An arginine near the end of a helix is the landmark of this binding site. It sits beside a leucine and just ahead of a short loop, while a second helix brings glutamates to the same surface. The target is a glyoxalase At5g48480-like N-terminal domain-containing protein from carrot (Daucus carota subsp. sativus), and the binder is a 117-residue nanobody.

Target sequence: MSTEGEKGHMNEMKRHIFVDEPYGCEAIEFYKAVFRAVEVNRVYKEIETDDEIKGSVRVVSCELQFCSSIIIVSELTPKSSMLNQKNVAPPRGGTMLVYAKDVESALDLAVRLGSSILKDGKFEKQIKDPYGYIWIIRTGGRAAVVGTSNPQGETKRQRIL

Starting nanobody: QVQLVESGGGLVQAGGSLRLSCAASGIIVRESIMAWYRQDPGKQRALVARIISNGTIQYDDSVKGRFTISRDNAKNTVHLQMNSLKPEDTAVYYCNAITIRGIDDYWGQGTQVTVSS

This is the structural model for those sequences.
Amino acid sequence: MSTEGEKGHMNEMKRHIFVDEPYGCEAIEFYKAVFRAVEVNRVYKEIETDDEIKGSVRVVSCELQFCSSIIIVSELTPKSSMLNQKNVAPPRGGTMLVYAKDVESALDLAVRLGSSILKDGKFEKQIKDPYGYIWIIRTGGRAAVVGTSNPQGETKRQRIL
Amino acid sequence: QVQLVESGGGLVQAGGSLRLSCAASGIIVRESIMAWYRQDPGKQRALVARIISNGTIQYDDSVKGRFTISRDNAKNTVHLQMNSLKPEDTAVYYCNAITIRGIDDYWGQGTQVTVSS
Repeated sequence: MSTEGEKGHMNEMKRHIFVDEPYGCEAIEFYKAVFRAVEVNRVYKEIETDDEIKGSVRVVSCELQFCSSIIIVSELTPKSSMLNQKNVAPPRGGTMLVYAKDVESALDLAVRLGSSILKDGKFEKQIKDPYGYIWIIRTGGRAAVVGTSNPQGETKRQRIL
Repeated sequence: QVQLVESGGGLVQAGGSLRLSCAASGIIVRESIMAWYRQDPGKQRALVARIISNGTIQYDDSVKGRFTISRDNAKNTVHLQMNSLKPEDTAVYYCNAITIRGIDDYWGQGTQVTVSS
């Protein structure tokens, strides 16, 4: 992918979400099916445990392409949660906004795959997926947004591929 | 090759209990989304209860507190414990499985539950 020019200091931002072991691979399949995300890269890593019988566990991390954006889905173990030495849980949950041409099909499949419906409006659906993430699904494709119509300039036009 | 076999249906008086079972072969219950649906005459199948691979459970509001879905991963079986049965619970109950890999949808043949007043 070529850069058309300088847009500031940053080249790319990727959102990183976490899913508890052993549900990483399952979550990846969920996002591929419901949102038609495309798998870009998948890696596995051995993580040491204090289990006397099994000294390590294998976790997954995967880059998924959601149209023009990438989300990294990484599996966490109970041990990685404890590495902070405090009762601080690793970041969980979050809210994502997506635009889709067929919101009804996405909603139907998400629900059959175990999502809860939080809002079922004509132009916007909201679900909580089985892995703890909230998805706001609005009608339409990624719009060619003119100017700065958001409160903080967050809806700037992205490069069209 | 995938087979879901329901059992445990029958006739019971109002206030009674039944335990439905769904024995699965060709899929792994623990790795699947398992559900019970009901079908009333002339209507589409409606969700009763669902258990997903991580153990999260969903119930239709009409059965909360009365029905319990559970799974026995060692026997590759899913159960629906139906307590405090009402005549309006009368329906054909179907076991459903969705495998995450490939998103394949499988159904049993159904078992009749009849609750007399």

Nothing here is measured: every structure and every effect on binding is a computed prediction. Residues are numbered sequentially along each chain, without an antibody numbering scheme.

In the starting model, the target's Arg112 forms a salt bridge with the binder's Asp105 and lies against its Arg50 and Ile98. The neighbouring target Leu113 meets binder Ile33 and Ile103. The nanobody's CDR2 loop supplies hydrogen bonds, mostly to the target's backbone. Each round makes replacements in the best design so far, called the parent.

## Round 1: Ile100 and Ile103

The predicted consequence of tyrosine in place of Ile100 and threonine in place of Ile103 is greatly weakened binding. In the parent, Ile100 rests on target Glu26 and Glu29, and Ile103 on target Ala33 and Leu113. The variant has no reliable docked position. A bulky ring may crowd the helix, or a small polar threonine may cover the nonpolar patch poorly.

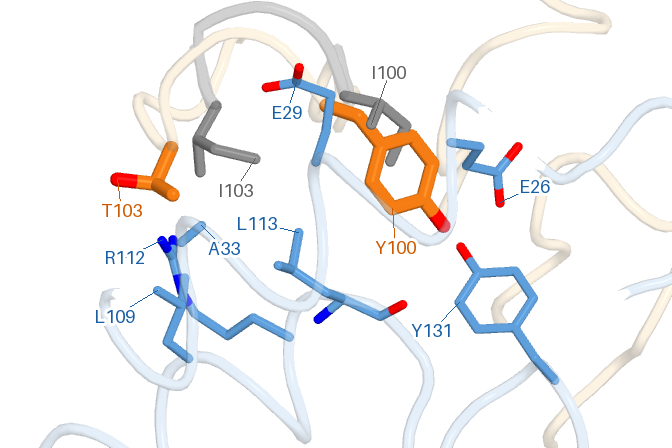
Tyrosine in place of Ile100 and threonine in place of Ile103, overlaid on the parent's pose near target Glu26, Glu29, Ala33 and Leu113, with old side chains gray, new ones orange and target residues blue. Throughout, dashed lines are the polar contacts of just the one model drawn; the text goes by what most predictions agree on, which may be fewer bonds.

## Round 2: Gln58 and Ile98

With glutamate in place of Gln58 and asparagine in place of Ile98, the nanobody is predicted to bind far more weakly. Gln58 hydrogen-bonds to the backbone of target Gly114 and Ser115, and Ile98 leans on target Arg112. Glutamate lacks glutamine's hydrogen-bond donor, and asparagine gives up nonpolar surface. Either could explain why the variant cannot be placed with confidence.

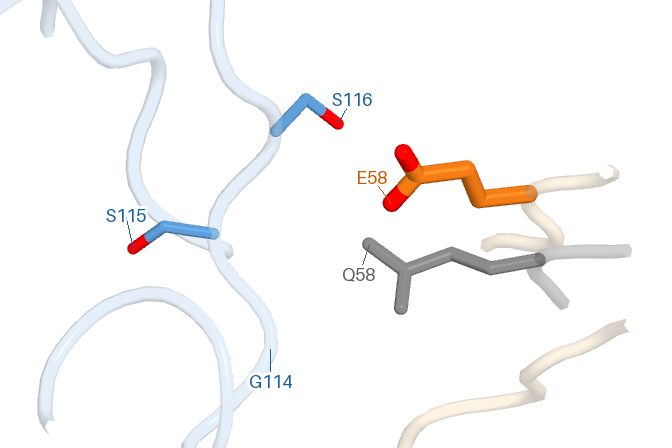
Glutamate in place of Gln58, beside target Gly114, Ser115 and Ser116.

## Round 3: Arg30 and Ser53

In the variant with tyrosine in place of Arg30 and phenylalanine in place of Ser53, modelled recognition of the target is much poorer. Arg30 has no lasting target contact, but Ser53 hydrogen-bonds to target Glu26. Phenylalanine cannot make that bond, which may be why no convincing complex emerges.

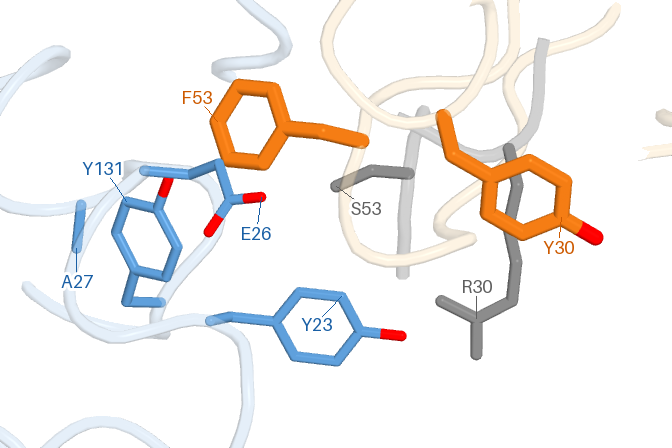
Phenylalanine in place of Ser53 and tyrosine in place of Arg30, with target Tyr23, Glu26 and Tyr131.

## Round 4: Asn54 and Ile98

Methionine in place of Asn54, with valine in place of Ile98, is expected to impair binding severely. The parent's Asn54 touches target Tyr23 and hydrogen-bonds to the backbone of target Pro130. Methionine lacks the amide for this, and valine offers target Arg112 less surface. With the variant's pose uncertain, both remain possible causes.

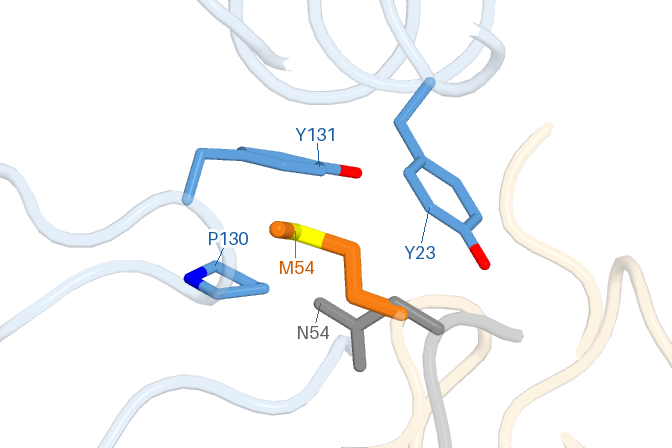
Methionine in place of Asn54, near target Tyr23, Pro130 and Tyr131.

## Round 5: Ile98 and Ile100

Aspartate in place of Ile98 and lysine in place of Ile100 make this a far worse binder, by prediction. The charges look complementary, since Ile98 lies against target Arg112 and Ile100 against target Glu26 and Glu29. Yet no dependable pose results. Partly burying a charge means stripping away water, a cost that pairing may not repay here.

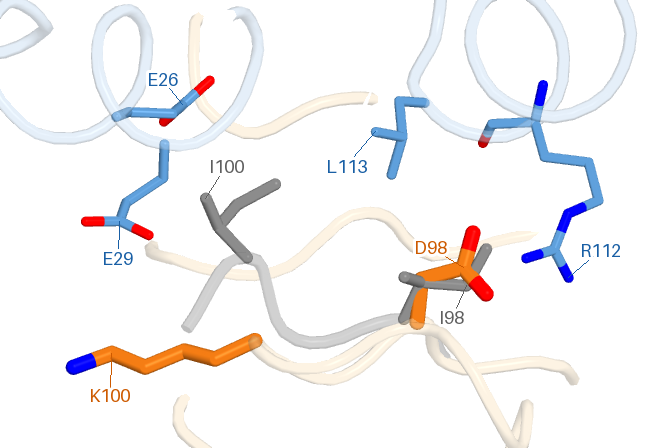
Aspartate in place of Ile98 and lysine in place of Ile100, overlaid on the parent's pose with target Glu26, Glu29, Arg112 and Leu113.

## Round 6: Arg50 and Ile98

The computed result of leucine in place of Arg50 and phenylalanine in place of Ile98 is weakened binding. Leu50 touches target Arg112 and Gly114 but loses arginine's hydrogen bond to the backbone of target Val111. Phe98 reaches beyond Arg112 to target Leu109 and Leu113.

Other contacts shift too. Binder Gln58 trades its hydrogen bond to target Ser115 for packing, Ile100 exchanges target Glu26 for Leu113, and Ile103 lets go of that leucine. The added packing apparently does not make up for the lost hydrogen bonds.

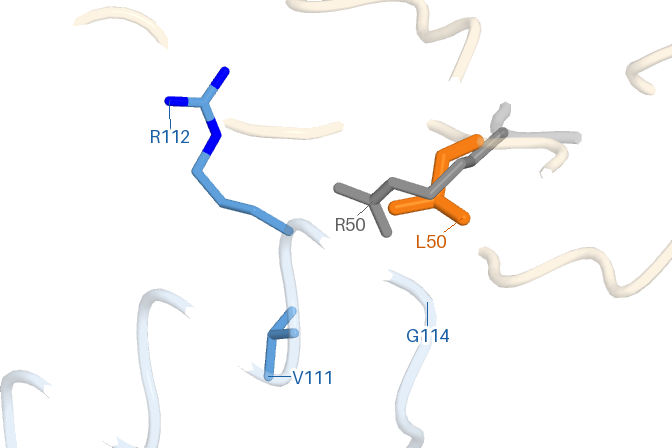
Leucine in place of Arg50, beside target Val111, Arg112 and Gly114.

## Round 7: Arg30 and Ile100

With serine in place of Arg30 and valine in place of Ile100, the nanobody is predicted to bind about as strongly as before. Neither residue at position 30 holds a steady contact. Val100 keeps target Glu26 and gives up Glu29, suggesting that the latter contact is dispensable. The starting design remains the parent.

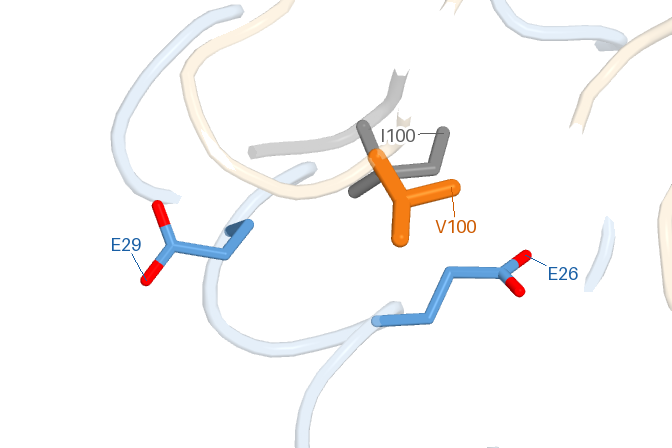
Valine in place of Ile100, with target Glu26 and Glu29.

## Round 8: Asn54 and Ile103

In the variant carrying isoleucine in place of Asn54 and leucine in place of Ile103, predicted recognition is far poorer. The nanobody finds no well-defined position. Isoleucine cannot reproduce Asn54's hydrogen bond to target Pro130, and leucine's different branching may fit less well against target Ala33 and Leu113.

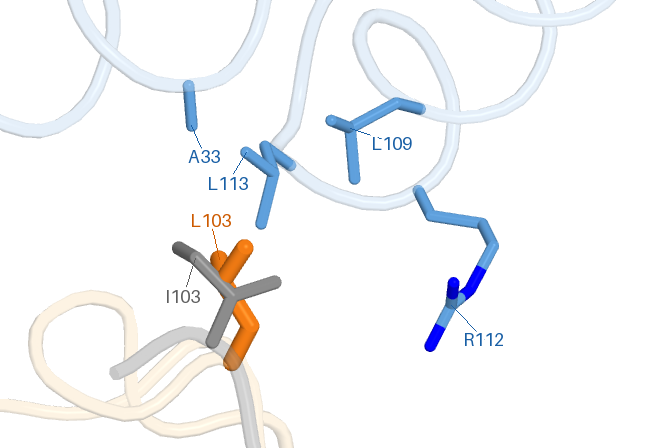
Leucine in place of Ile103, near target Ala33, Leu109, Arg112 and Leu113.

## Round 9: Ile52 and Asp105

Valine in place of Ile52, with glutamine in place of Asp105, is expected to impair binding sharply. The first shortens the side chain resting on target Pro130, and the second removes the charge that pairs with target Arg112. Losing the salt bridge is a plausible cause, but there is no trustworthy pose to check it against.

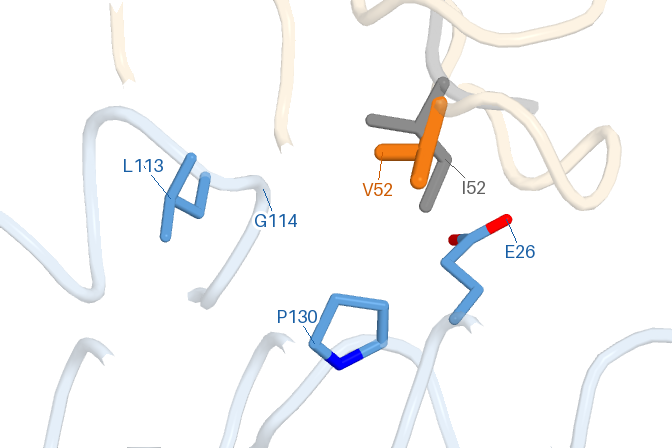
Valine in place of Ile52, near target Leu113, Gly114 and Pro130.

## Round 10: Ile100 and Asp105

Valine in place of Ile100 and glutamate in place of Asp105 make the nanobody bind better in the model. Val100 again touches target Glu26 without Glu29, while Glu105 keeps the salt bridge to target Arg112.

The same valine was part of a neutral pair in round 7, which points toward glutamate without isolating it. Its extra methylene may let the carboxylate meet the arginine more comfortably. Both replacements pass into the new parent.

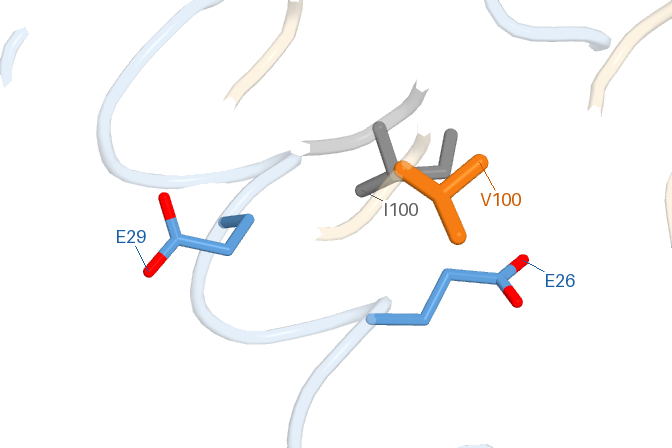
Valine in place of Ile100, alongside target Glu26 and Glu29.

## Round 11: Ile33 and Gly102

The predicted effect of leucine in place of Ile33 and alanine in place of Gly102 is much weaker binding. In the parent, Ile33 sits on target Leu113, and Gly102 only grazes target Glu29. The variant does not dock convincingly. Leucine may spoil a close fit, or CDR3 may need a backbone shape that glycine adopts more easily.

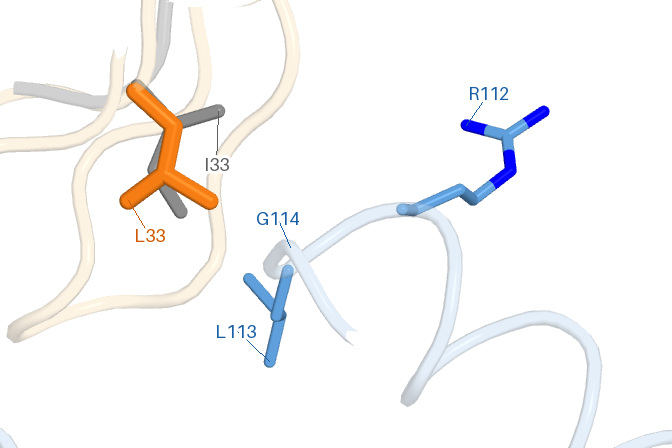
Leucine in place of Ile33, near target Arg112, Leu113 and Gly114.

## Round 12: Ile52 and Ile98

With leucine in place of both Ile52 and Ile98, the nanobody is computed to bind more weakly. Leu52 keeps target Pro130 and adds Gly114, while Leu98 touches target Arg112 and Leu113, as the parent's Ile98 now does. Nearby, binder Arg50 stops packing against Arg112, and Gln58 loses its hydrogen bond to target Ser115. The altered branching may be unsettling these neighbours.

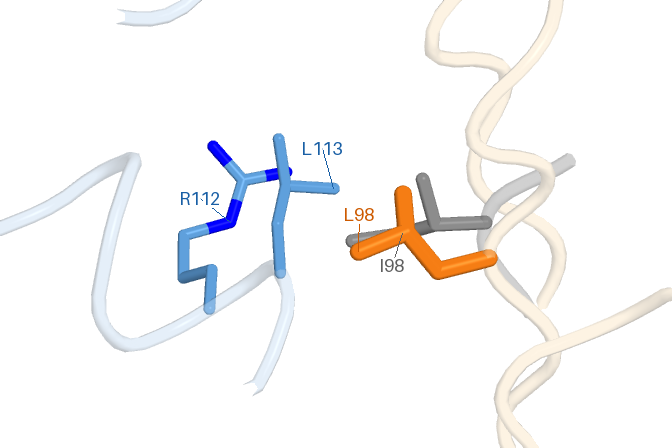
Leucine in place of Ile98, with target Arg112 and Leu113.

## Round 13: Ile98 and Arg101

In the variant with valine in place of Ile98 and threonine in place of Arg101, modelled recognition is much poorer. No clear binding mode appears. Arg101 has no stable target contact, so thinner cover over target Arg112 and Leu113 is the simpler explanation, though threonine could also reshape the loop.

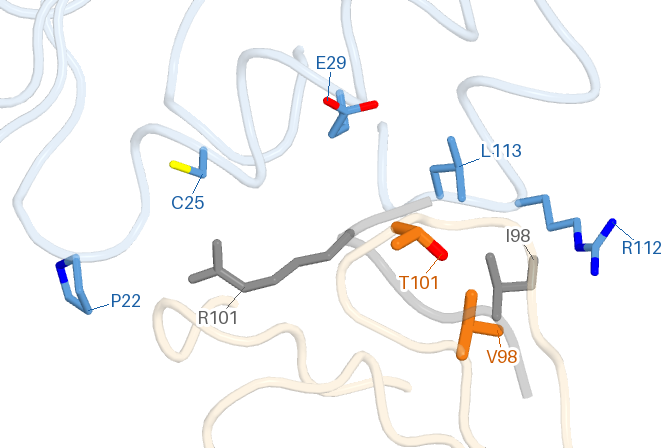
Valine in place of Ile98 and threonine in place of Arg101, with target Cys25, Glu29, Arg112 and Leu113.

## Round 14: Arg30 and Ile52

Lysine in place of Arg30, with leucine in place of Ile52, is expected to improve binding. Like arginine, Lys30 makes no steady target contact. As in round 12, Leu52 spans target Gly114 and Pro130, and binder Gln58 loses its bond to target Ser115.

That loss therefore looks tolerable, and suspicion for the earlier decline shifts toward Leu98. Broader packing by Leu52 may explain the gain, though an indirect effect of Lys30 is possible. Both are carried forward.

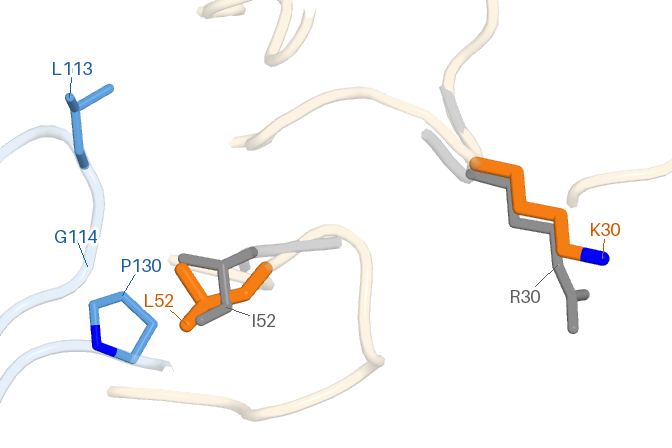
Leucine in place of Ile52 and lysine in place of Arg30, with target Leu113, Gly114 and Pro130.

## Round 15: Leu52 and Ser53

Methionine in place of Leu52 and histidine in place of Ser53 make predicted binding far worse. His53 keeps the hydrogen bond to target Glu26 and also packs against it. Met52 touches target Leu113 and Gly114 but leaves Pro130, and binder Gln58 loses its hydrogen bond to the Gly114 backbone. CDR2 seems to loosen its hold on the target's loops, though either replacement could be responsible.

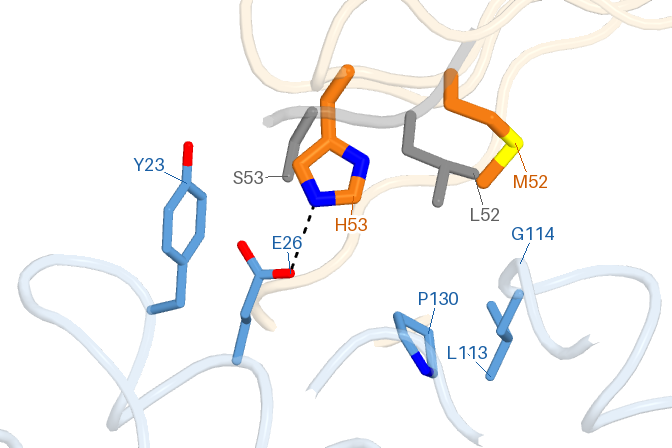
Methionine in place of Leu52 and histidine in place of Ser53, with target Glu26, Leu113, Gly114 and Pro130.

## Round 16: Leu52 and Ile103

The modelled consequence of serine in place of Leu52 and valine in place of Ile103 is greatly weakened binding. In the parent, Leu52 covers target Gly114 and Pro130, and Ile103 now lies on target Glu29 and Leu113. Both replacements remove nonpolar bulk, perhaps too much, and the variant has no settled pose.

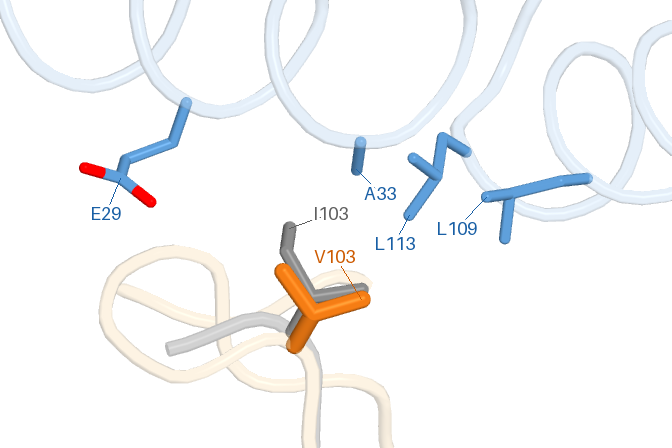
Valine in place of Ile103, overlaid on the parent's pose near target Glu29, Ala33 and Leu113.

## Round 17: Ser53 and Arg101

With threonine in place of Ser53 and leucine in place of Arg101, the nanobody is predicted to bind more strongly. Thr53 keeps the hydrogen bond to target Glu26 and, with its extra methyl group, also packs against it. Where Arg101 merely brushes target Cys25 and Glu29, Leu101 settles onto Cys25 and Glu26. Either or both may help by fitting this helix more closely, and both are kept.

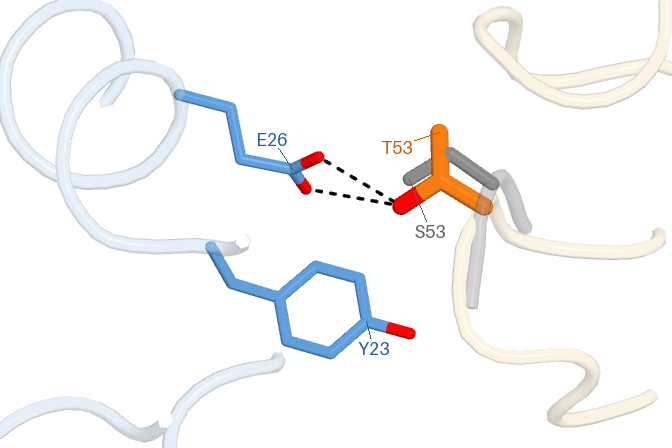
Threonine in place of Ser53, beside target Tyr23 and Glu26.

## What this target wants

The round 17 design is the best overall, with far better predicted binding than the start. It carries Val100 and Glu105 from round 10, Lys30 and Leu52 from round 14, and Thr53 and Leu101 from round 17.

Final nanobody: QVQLVESGGGLVQAGGSLRLSCAASGIIVKESIMAWYRQDPGKQRALVARILTNGTIQYDDSVKGRFTISRDNAKNTVHLQMNSLKPEDTAVYYCNAITVLGIDEYWGQGTQVTVSS

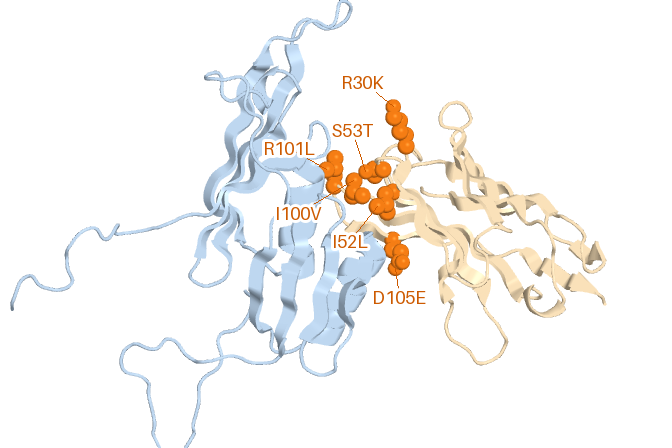
The whole final complex, with the target pale blue, the binder pale orange and side chains that differ from the start as orange spheres.

The predictions favor a binder that surrounds target Arg112 and Leu113 with closely fitting nonpolar side chains, here Ile33, Ile98 and Ile103, and offers the arginine an acidic partner, here Glu105. In CDR2, they favor Arg50 and Gln58 for hydrogen bonds to the backbone of target Val111 and Gly114, Leu52 across target Gly114 and Pro130, and Asn54 against target Tyr23. Around target Glu26, the preferred combination is a small hydroxyl side chain at binder position 53 and aliphatic ones at 100 and 101. Binder position 30 makes no steady contact and appears more forgiving.

Because replacements come in pairs, the warnings for individual positions are inferences. The predictions argue against rings at binder positions 53 and 100, shrinking position 52, neutralizing 105, and trading hydrogen-bonding side chains for nonpolar ones. They also discourage swapping packing residues for charges simply because an opposite charge is near. Even conservative changes deserve caution: every variant that alters the binder's Ile33, Ile98 or Ile103 is predicted to bind worse, including those with leucine.